# Fitting a minibinder to the active-site face of thioredoxin

The surface this binder covers lies around the redox-active cysteine motif of thioredoxin from Mycoplasmatota. Loops and neighboring helices present a tryptophan, a phenylalanine and a valine, bordered by acidic and basic side chains. A 71-residue minibinder meets this patch mainly through its second helix, with help from its third.

Target sequence: MFEKMLWKDAEKFLASNKNKLIFLEFTTEWCGDCKMMKPVVDSVASEYKDNNNISFINVDAEEAKLFRNPDTKWKVLKVPTILLIKNEEILEKGYEYIPAPVLKSWIEKSLH

Starting binder: GYNISKKNFERLKEMARKYYLKKYGVKLSEKDLKYATYYTAYRLDGSEDYTEEEAKKIFDDYYERYLKYLQ

Folding the sequences together gives this model.
């Protein structure tokens, strides 16, 4: 399941878990598209809940001061922003709606 | 979480569209208007009993936070 983290803690988690695949979702509290996407991302996360090689992390993009901030590598220009990360590198990125089969395809490609 | 009817969402979005154009000279994309509207509806706690002035204050806040840095 998704663990909600403050951005500072998420940054430490990424730095301490470089060999782990990290599914990182940025949302805001007001984001209607995030609410519509929530069942999709939760369903995907539940399929991998017993897999110790992937973690699912949620960060509030406003708390992080990343929402609409183009001066970062994360480019959280829309919400939700979904990233797959390994070794602190962005492997896949999507905005707003991404179908569950696409998300699972991203994960399976990167787990292998 | 709050709920907002489709009718009230569209009304608020049109208020935002006109306000940002009139006050700031900015013609927002539909996506930017959607985000501003979500933000405003959230700050109004989904109420349909807001005044125009209450909405405008939130439109200004959203502009200062997220829109002027894109212009």
């Amino acid at each position: 399941m998704f663990e909600k983290m403050l951005w500072k803690d998420a940054e430490k988690f990424l730095a301490s878990n470089k060999n782990k695949l990290i599914f990182l979702e940025f949302t805001t509290e007001w984001c209607g598209d995030c609410k519509m996407m929530k069942p999709v991302v939760d369903s995907v996360a539940s399929e991998y809940k017993d897999n110790n090689n992937i973690s699912f992390i949620n960060v509030d993009a406003e708390e992080a001061k990343l929402f609409r901030n183009p001066d970062t590598k994360w480019k959280v220009l829309k919400v939700p922003t979904i990233l797959l990360i390994k070794n602190e590198e962005i492997l896949e990125k999507g905005y707003e709606y991404i179908p569950a089969p696409v998300l699972k395809s991203w994960i399976e490609k990167s787990l292998h | 979480g709050y709920n907002i009817s489709k009718k009230n969402f569209e009304r608020l979005k049109e208020m935002a569209r006109k306000y940002y154009l009139k006050k700031y000279g900015v013609k927002l994309s539909e996506k930017d208007l959607k985000y501003a509207t979500y933000y405003t509806a959230y700050r109004l706690d989904g109420s349909e009993d807001y005044t125009e002035e209450e909405a405008k204050k939130i439109f200004d806040d959203y502009y200062e936070r997220y829109l002027k840095y894109l212009q």

All structures and substitution effects here are inferred from computational predictions, not measured. Each trial alters the binder and is compared with the reference, the best design so far, which at first is the starting binder.

## Trial 1: Y66F

On helix 3, binder Y66 hydrogen-bonds to target E62 and rests against target F67. What happens when Y66F removes its hydroxyl?

Result: Predicted binding is weaker, and Y66 stays. The variant cannot be placed reliably on the target. Phenylalanine keeps the ring but cannot donate a hydrogen bond, which suggests that the polar link to target E62 matters.

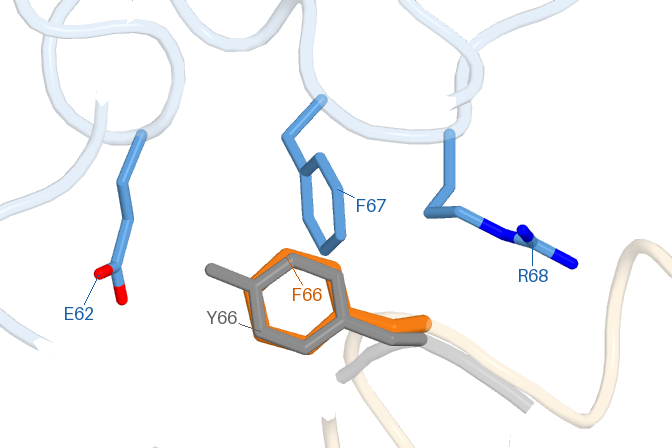
Y66F beside target E62, F67 and R68, with the old side chain gray, the new one orange and target residues blue. Throughout, dashed lines are the polar contacts of just the one model drawn; the description keeps to bonds found in a majority of the models.

## Trial 2: K31Y

Binder K31, on helix 2, forms a salt bridge with target E96 but sits near the positive target K78. How does K31Y fare?

Result: It scores about level with the reference and is not kept. The tyrosine lies against target R68 and K78. Relief from charge repulsion may roughly offset the lost salt bridge.

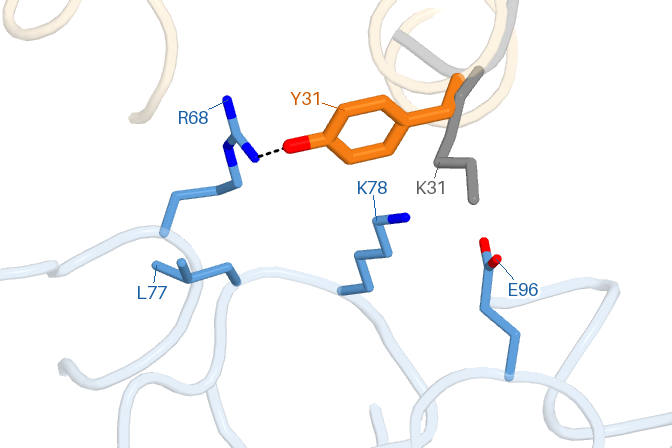
K31Y among target R68, L77, K78 and E96.

## Trial 3: Y39W

Binder Y39, on helix 2, leans on target W30. What does the larger ring of Y39W do?

Result: The substitution is expected to reduce affinity, so it is dropped. No dependable pose shows the new contacts, but an indole may be too bulky for the space beside target W30.

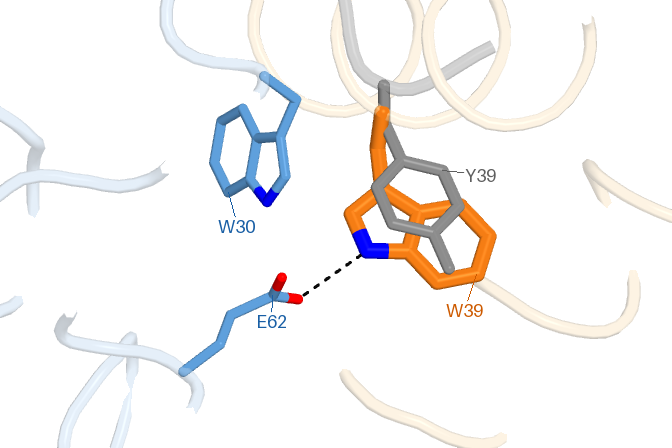
Y39W near target W30 and E62.

## Trial 4: Y66H

How does Y66H, which offers target E62 a smaller polar ring, compare with tyrosine?

Result: This is a predicted gain, and Y66H enters the reference. Histidine keeps the hydrogen bond to target E62 and the packing against target E62 and F67, while binder K31 loses its salt bridge to target E96. Together with Y66F, this points to a need for a hydrogen-bonding ring, though the contacts do not explain histidine's advantage.

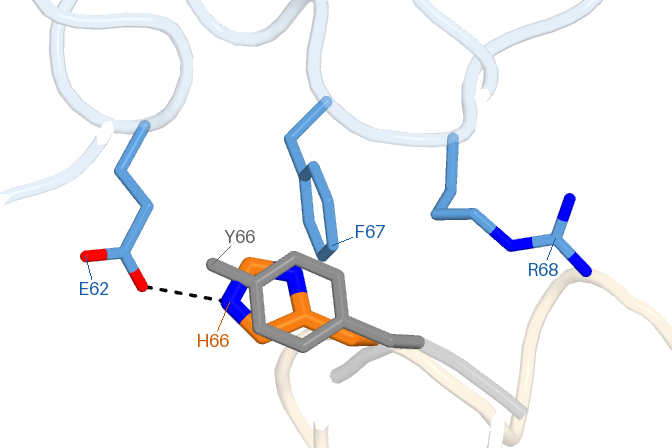
Y66H beside target E62, F67 and R68.

## Trial 5: Y35T

Binder Y35, on helix 2, nestles among target W30, F67, K78 and V79, hydrogen-bonding to target E96 and the V79 backbone. What follows when Y35T puts a hydroxyl on a much shorter side chain?

Result: A large predicted loss follows, and Y35 stays. The binder's placement becomes uncertain. Threonine probably can neither fill the ring's space nor reach its hydrogen-bond partners.

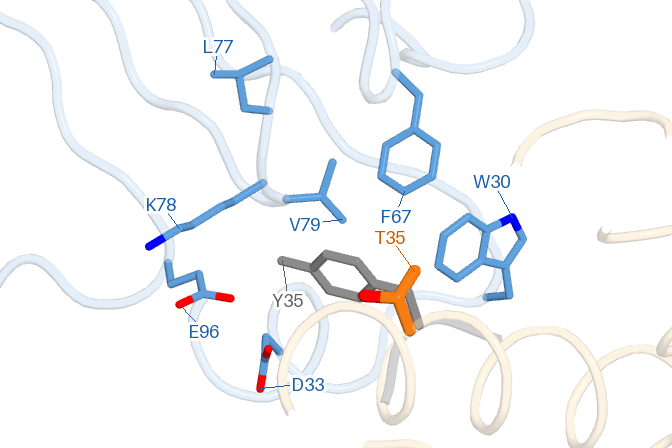
Y35T laid onto the earlier design's pose, with target W30, F67, K78, V79 and E96.

## Trial 6: Y38L

Binder Y38, on helix 2, covers the target's active-site stretch from W30 to D33 and hydrogen-bonds to D33. How does the nonpolar Y38L compare?

Result: It scores below the reference and is set aside. Leucine only grazes target W30, and binder K34 loses its salt bridges to target D33 and E96. Binder K31 regains its bridge to target E96, apparently too little to compensate.

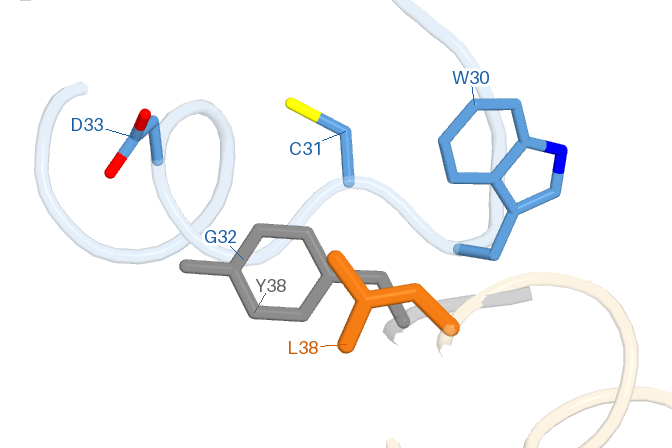
Y38L over target W30, C31, G32 and D33.

## Trial 7: Y35K+Y38T

What if Y35K+Y38T replaces both of these rings, one with a flexible cation and the other with a small polar group?

Result: Predicted binding is much weaker, and neither substitution is kept. No trustworthy pose emerges. Lost aromatic packing around target W30 is a plausible cause, but the two effects cannot be separated.

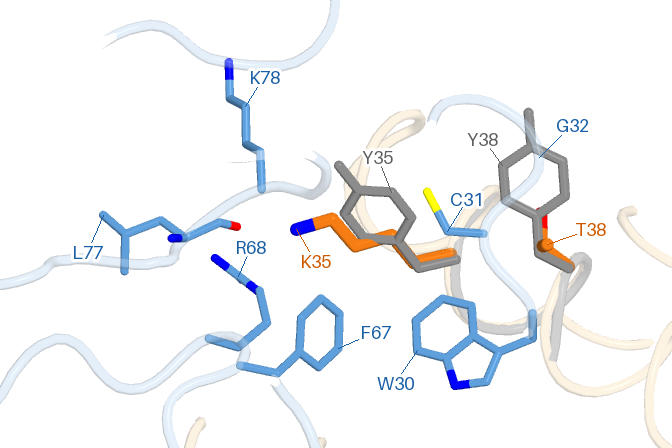
Y35K+Y38T laid onto the earlier design's pose, with target W30, C31, G32, F67 and K78.

## Trial 8: Y35E

Target K78 lies beside binder position 35. How does a negative charge there, from Y35E, affect the design?

Result: Affinity is expected to fall sharply, so the reference stands. The model finds no convincing arrangement for the complex. Glutamate lacks the ring and the hydrogen-bond donor of tyrosine, and it may also repel target E96.

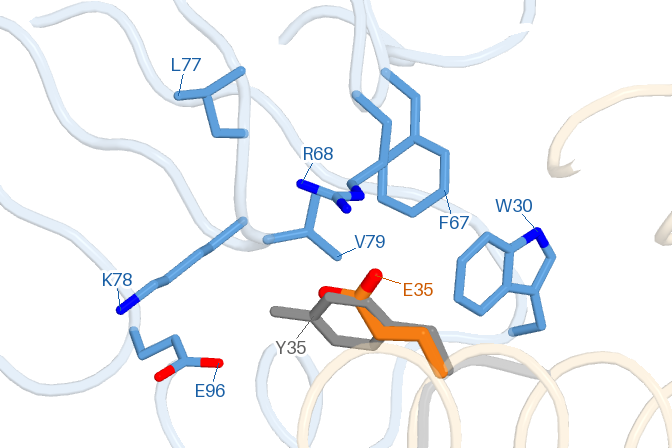
Y35E laid onto the earlier design's pose, with target W30, F67, K78, V79 and E96.

## Trial 9: Y42R

Binder Y42, on helix 2, lies against target E29 and W30 and hydrogen-bonds to E29. What comes of offering that acid a positive partner with Y42R?

Result: The outcome is a predicted loss, and Y42 stays. Arginine still touches both target residues and forms a salt bridge with E29, as does binder R43. Exposed salt bridges often contribute little, and here they seem to be worth less than an aromatic ring against target W30.

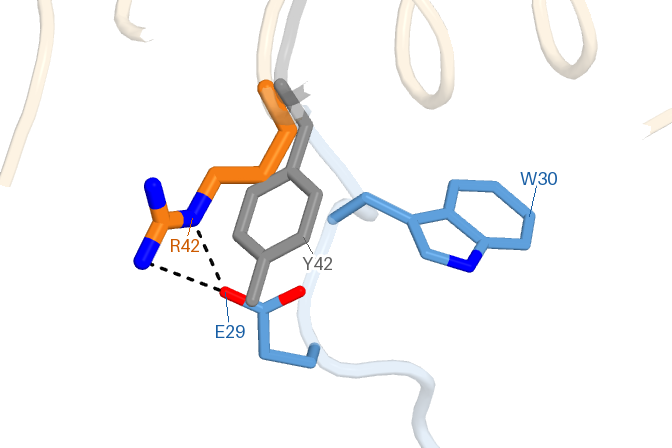
Y42R beside target E29 and W30.

## Trial 10: D32F

Binder D32, on helix 2, makes a salt bridge with target R68. Aromatic rings can also pair with arginine, so how does D32F do?

Result: It scores far below the reference and is discarded. Its contacts cannot be read with confidence, but losing the charge rules out the salt bridge, which may help anchor the helix.

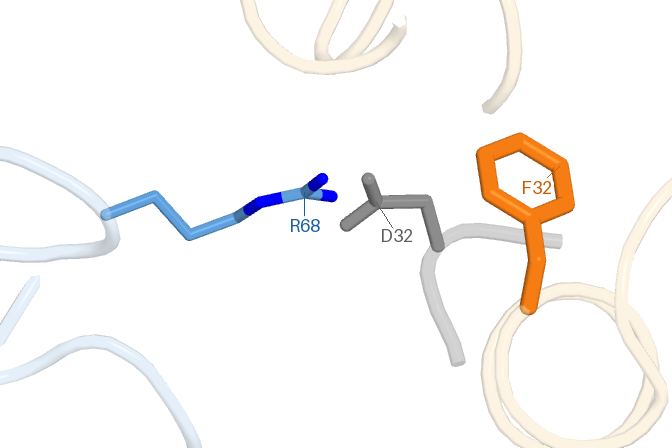
D32F near target R68.

## Trial 11: Y35V

Several target neighbors of binder Y35 are hydrophobic. What does Y35V, small and nonpolar, do among them?

Result: Predicted binding weakens greatly, and Y35 is retained. The pose is again unresolved. Polar, acidic and hydrophobic replacements all fare alike, suggesting that this site needs tyrosine's combination of reach, ring and hydroxyl.

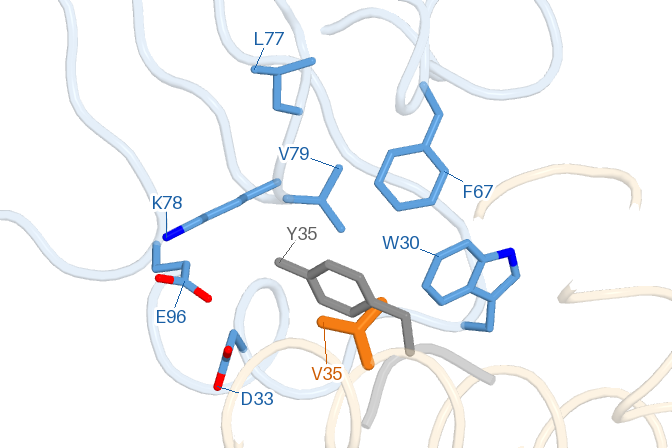
Y35V among target W30, F67, K78, V79 and E96.

## Trial 12: Y39V

What happens when Y39V shrinks the binder side chain that leans on target W30?

Result: The predicted loss is large, and the reference is unchanged. No reliable binding mode appears. Valine probably falls short of target W30, and its branched shape suits helices poorly. Since tryptophan also scores lower, tyrosine may be near the preferred size.

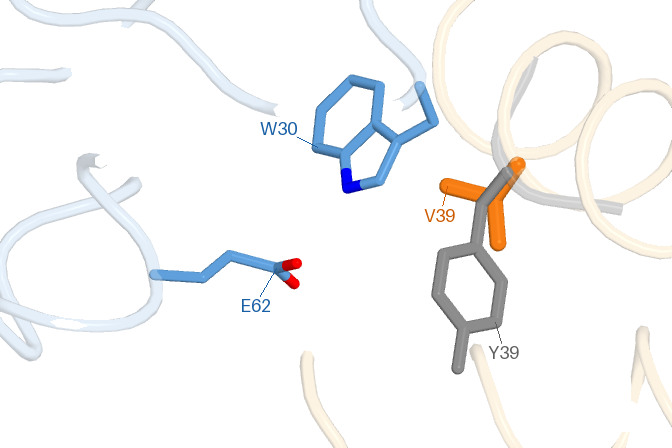
Y39V near target W30 and E62.

## Trial 13: Y42L

How does Y42L, hydrophobic but not aromatic, serve opposite target E29 and W30?

Result: It is expected to reduce affinity greatly and is not adopted. The binder's position is left in doubt. Leucine offers neither a flat face for target W30 nor a polar group for target E29, whereas arginine has both, which may explain its milder loss.

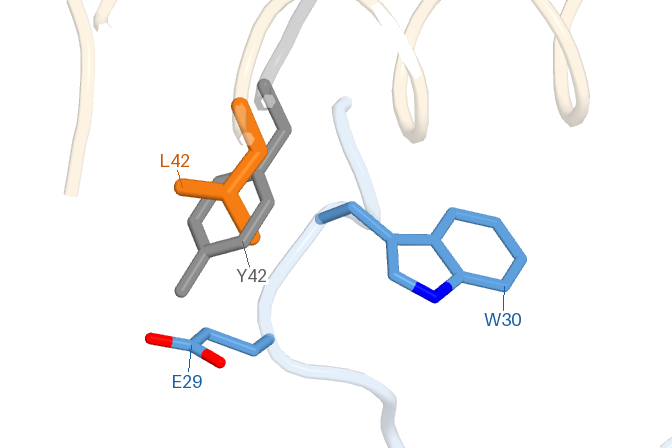
Y42L beside target E29 and W30.

## Trial 14: K31Y+Y42W

K31Y+Y42W puts a ring near target K78 and enlarges the one near target W30. What is their joint effect?

Result: Predicted binding is stronger, and both join the reference. Binder Y31 touches and hydrogen-bonds to target K78, replacing a lysine that sits close to the like-charged target R68. Binder W42 gives up the hydrogen bond to target E29 but stays against E29 and W30, where a broader ring may help. K31Y alone is neutral in trial 2, but on an earlier reference, so neither substitution can take sole credit.

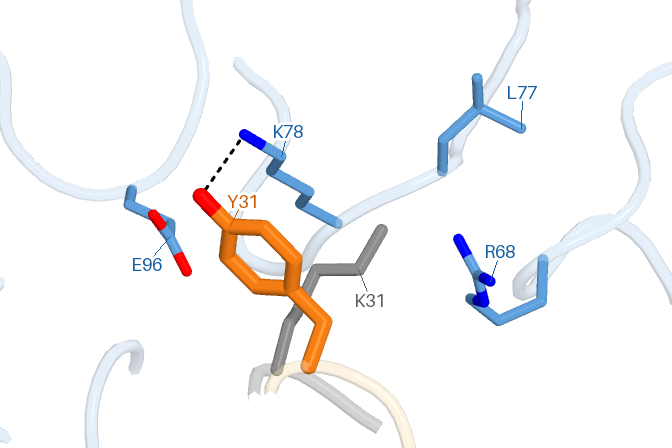
K31Y among target R68, L77, K78 and E96.

## Trial 15: K34E

Binder K34, on helix 2, forms salt bridges with target D33 and E96. What does reversing its charge with K34E do?

Result: The variant scores far below the reference, so K34 stays. It has no well-defined placement. A glutamate between these acids would presumably turn attraction into repulsion.

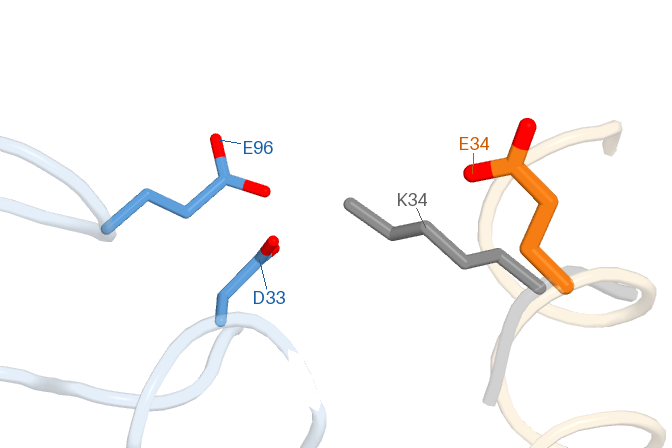
K34E near target D33 and E96.

## Trial 16: L70M

Binder L70, at the end of helix 3, only brushes target R68. Does the more flexible side chain of L70M make a difference?

Result: It brings a predicted gain and is carried forward. Methionine touches target R68 just as lightly. Meanwhile, binder Y35 gains contact with target R68 and loses its hydrogen bond to target E96. The interface may settle a little differently, but these contacts give no clear explanation.

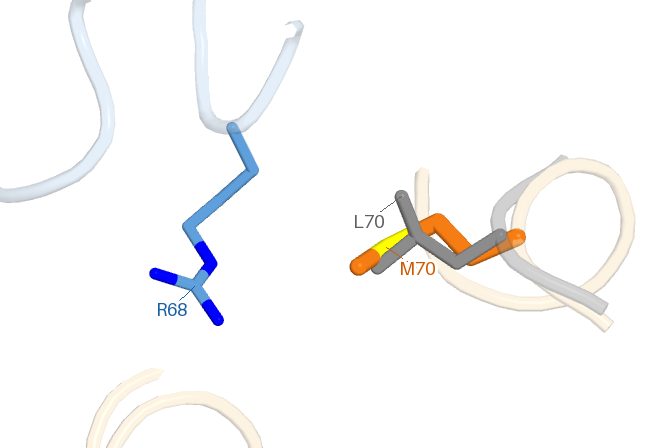
L70M near target R68.

## Trial 17: Y38E

What happens when Y38E puts an acid over the target's active-site stretch, close to target D33?

Result: The substitution is expected to enhance affinity and becomes part of the reference. Glutamate keeps contact with target W30 and trades the hydrogen bond to target D33 for one to the backbone of target G32. Hydrogen bonds from binder N3 to target K35 and from binder Y31 to target K78 disappear. Backbone amides at the start of a helix often welcome a carboxylate, which may explain why glutamate suits this spot better than tyrosine or leucine.

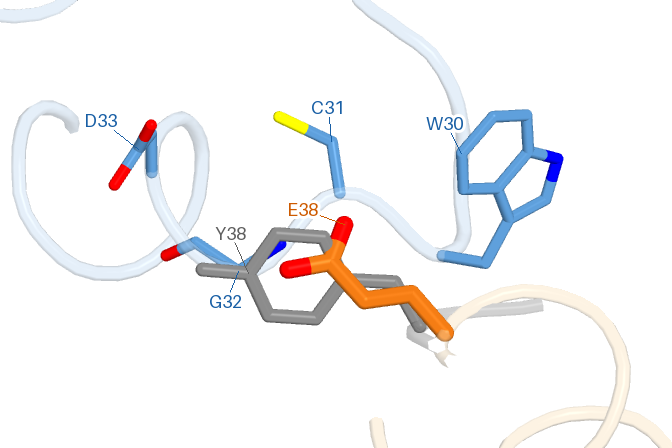
Y38E over target W30, C31, G32 and D33.

## Trial 18: Y62L

Binder Y62, on helix 3, makes only glancing contact with target W30 and F67. How does Y62L fare?

Result: A large predicted loss leaves Y62 in place. Leucine has no persistent contact with the target, and binder Y35 loses its packing and backbone hydrogen bond at target V79. Binder Y31 switches its hydrogen bond from target E96 to that backbone and meets target R68, while binder R65 pairs with target E62. This rearrangement suggests that binder Y62 supports the interface from behind.

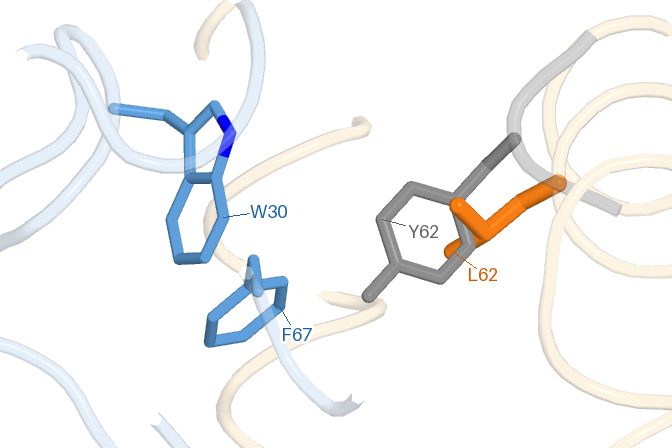
Y62L near target W30 and F67.

## The final design

The best design is the reference from trial 17, carrying K31Y+Y38E+Y42W+Y66H+L70M. It scores far above the starting binder, and its interface is predicted with confidence.

Final binder: GYNISKKNFERLKEMARKYYLKKYGVKLSEYDLKYATEYTAWRLDGSEDYTEEEAKKIFDDYYERHLKYMQ

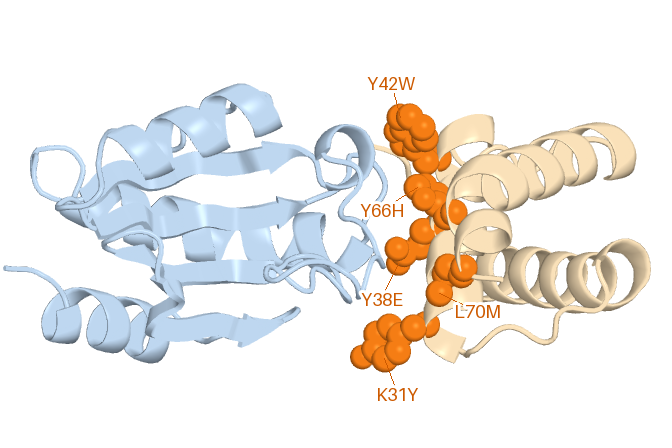
The final complex, with the target pale blue, the binder pale orange and side chains that differ from the start as orange spheres.

## What this target wants from a binder

The predictions favor aromatic side chains around target W30. Binder Y35 is central, reaching target F67 and the V79 backbone as well, and is joined by tyrosine at 39 and an aromatic ring at 42. Tryptophan at 42 is favored in combination with tyrosine at 31. Binder Y62 appears to brace this cluster despite its slight contact.

Around the cluster, the predictions favor matched polar groups on the binder: aspartate at 32 for target R68, lysine at 34 for target D33 and E96, glutamate at 38 for the target G32 backbone, and histidine at 66 for target E62. Methionine at binder position 70 is also preferred, for unclear reasons.

On the binder, they disfavor nonaromatic replacements at 35, 39, 42 and 62, a larger ring at 39, nonpolar side chains at 32, 38 and 66, and a reversed charge at 34.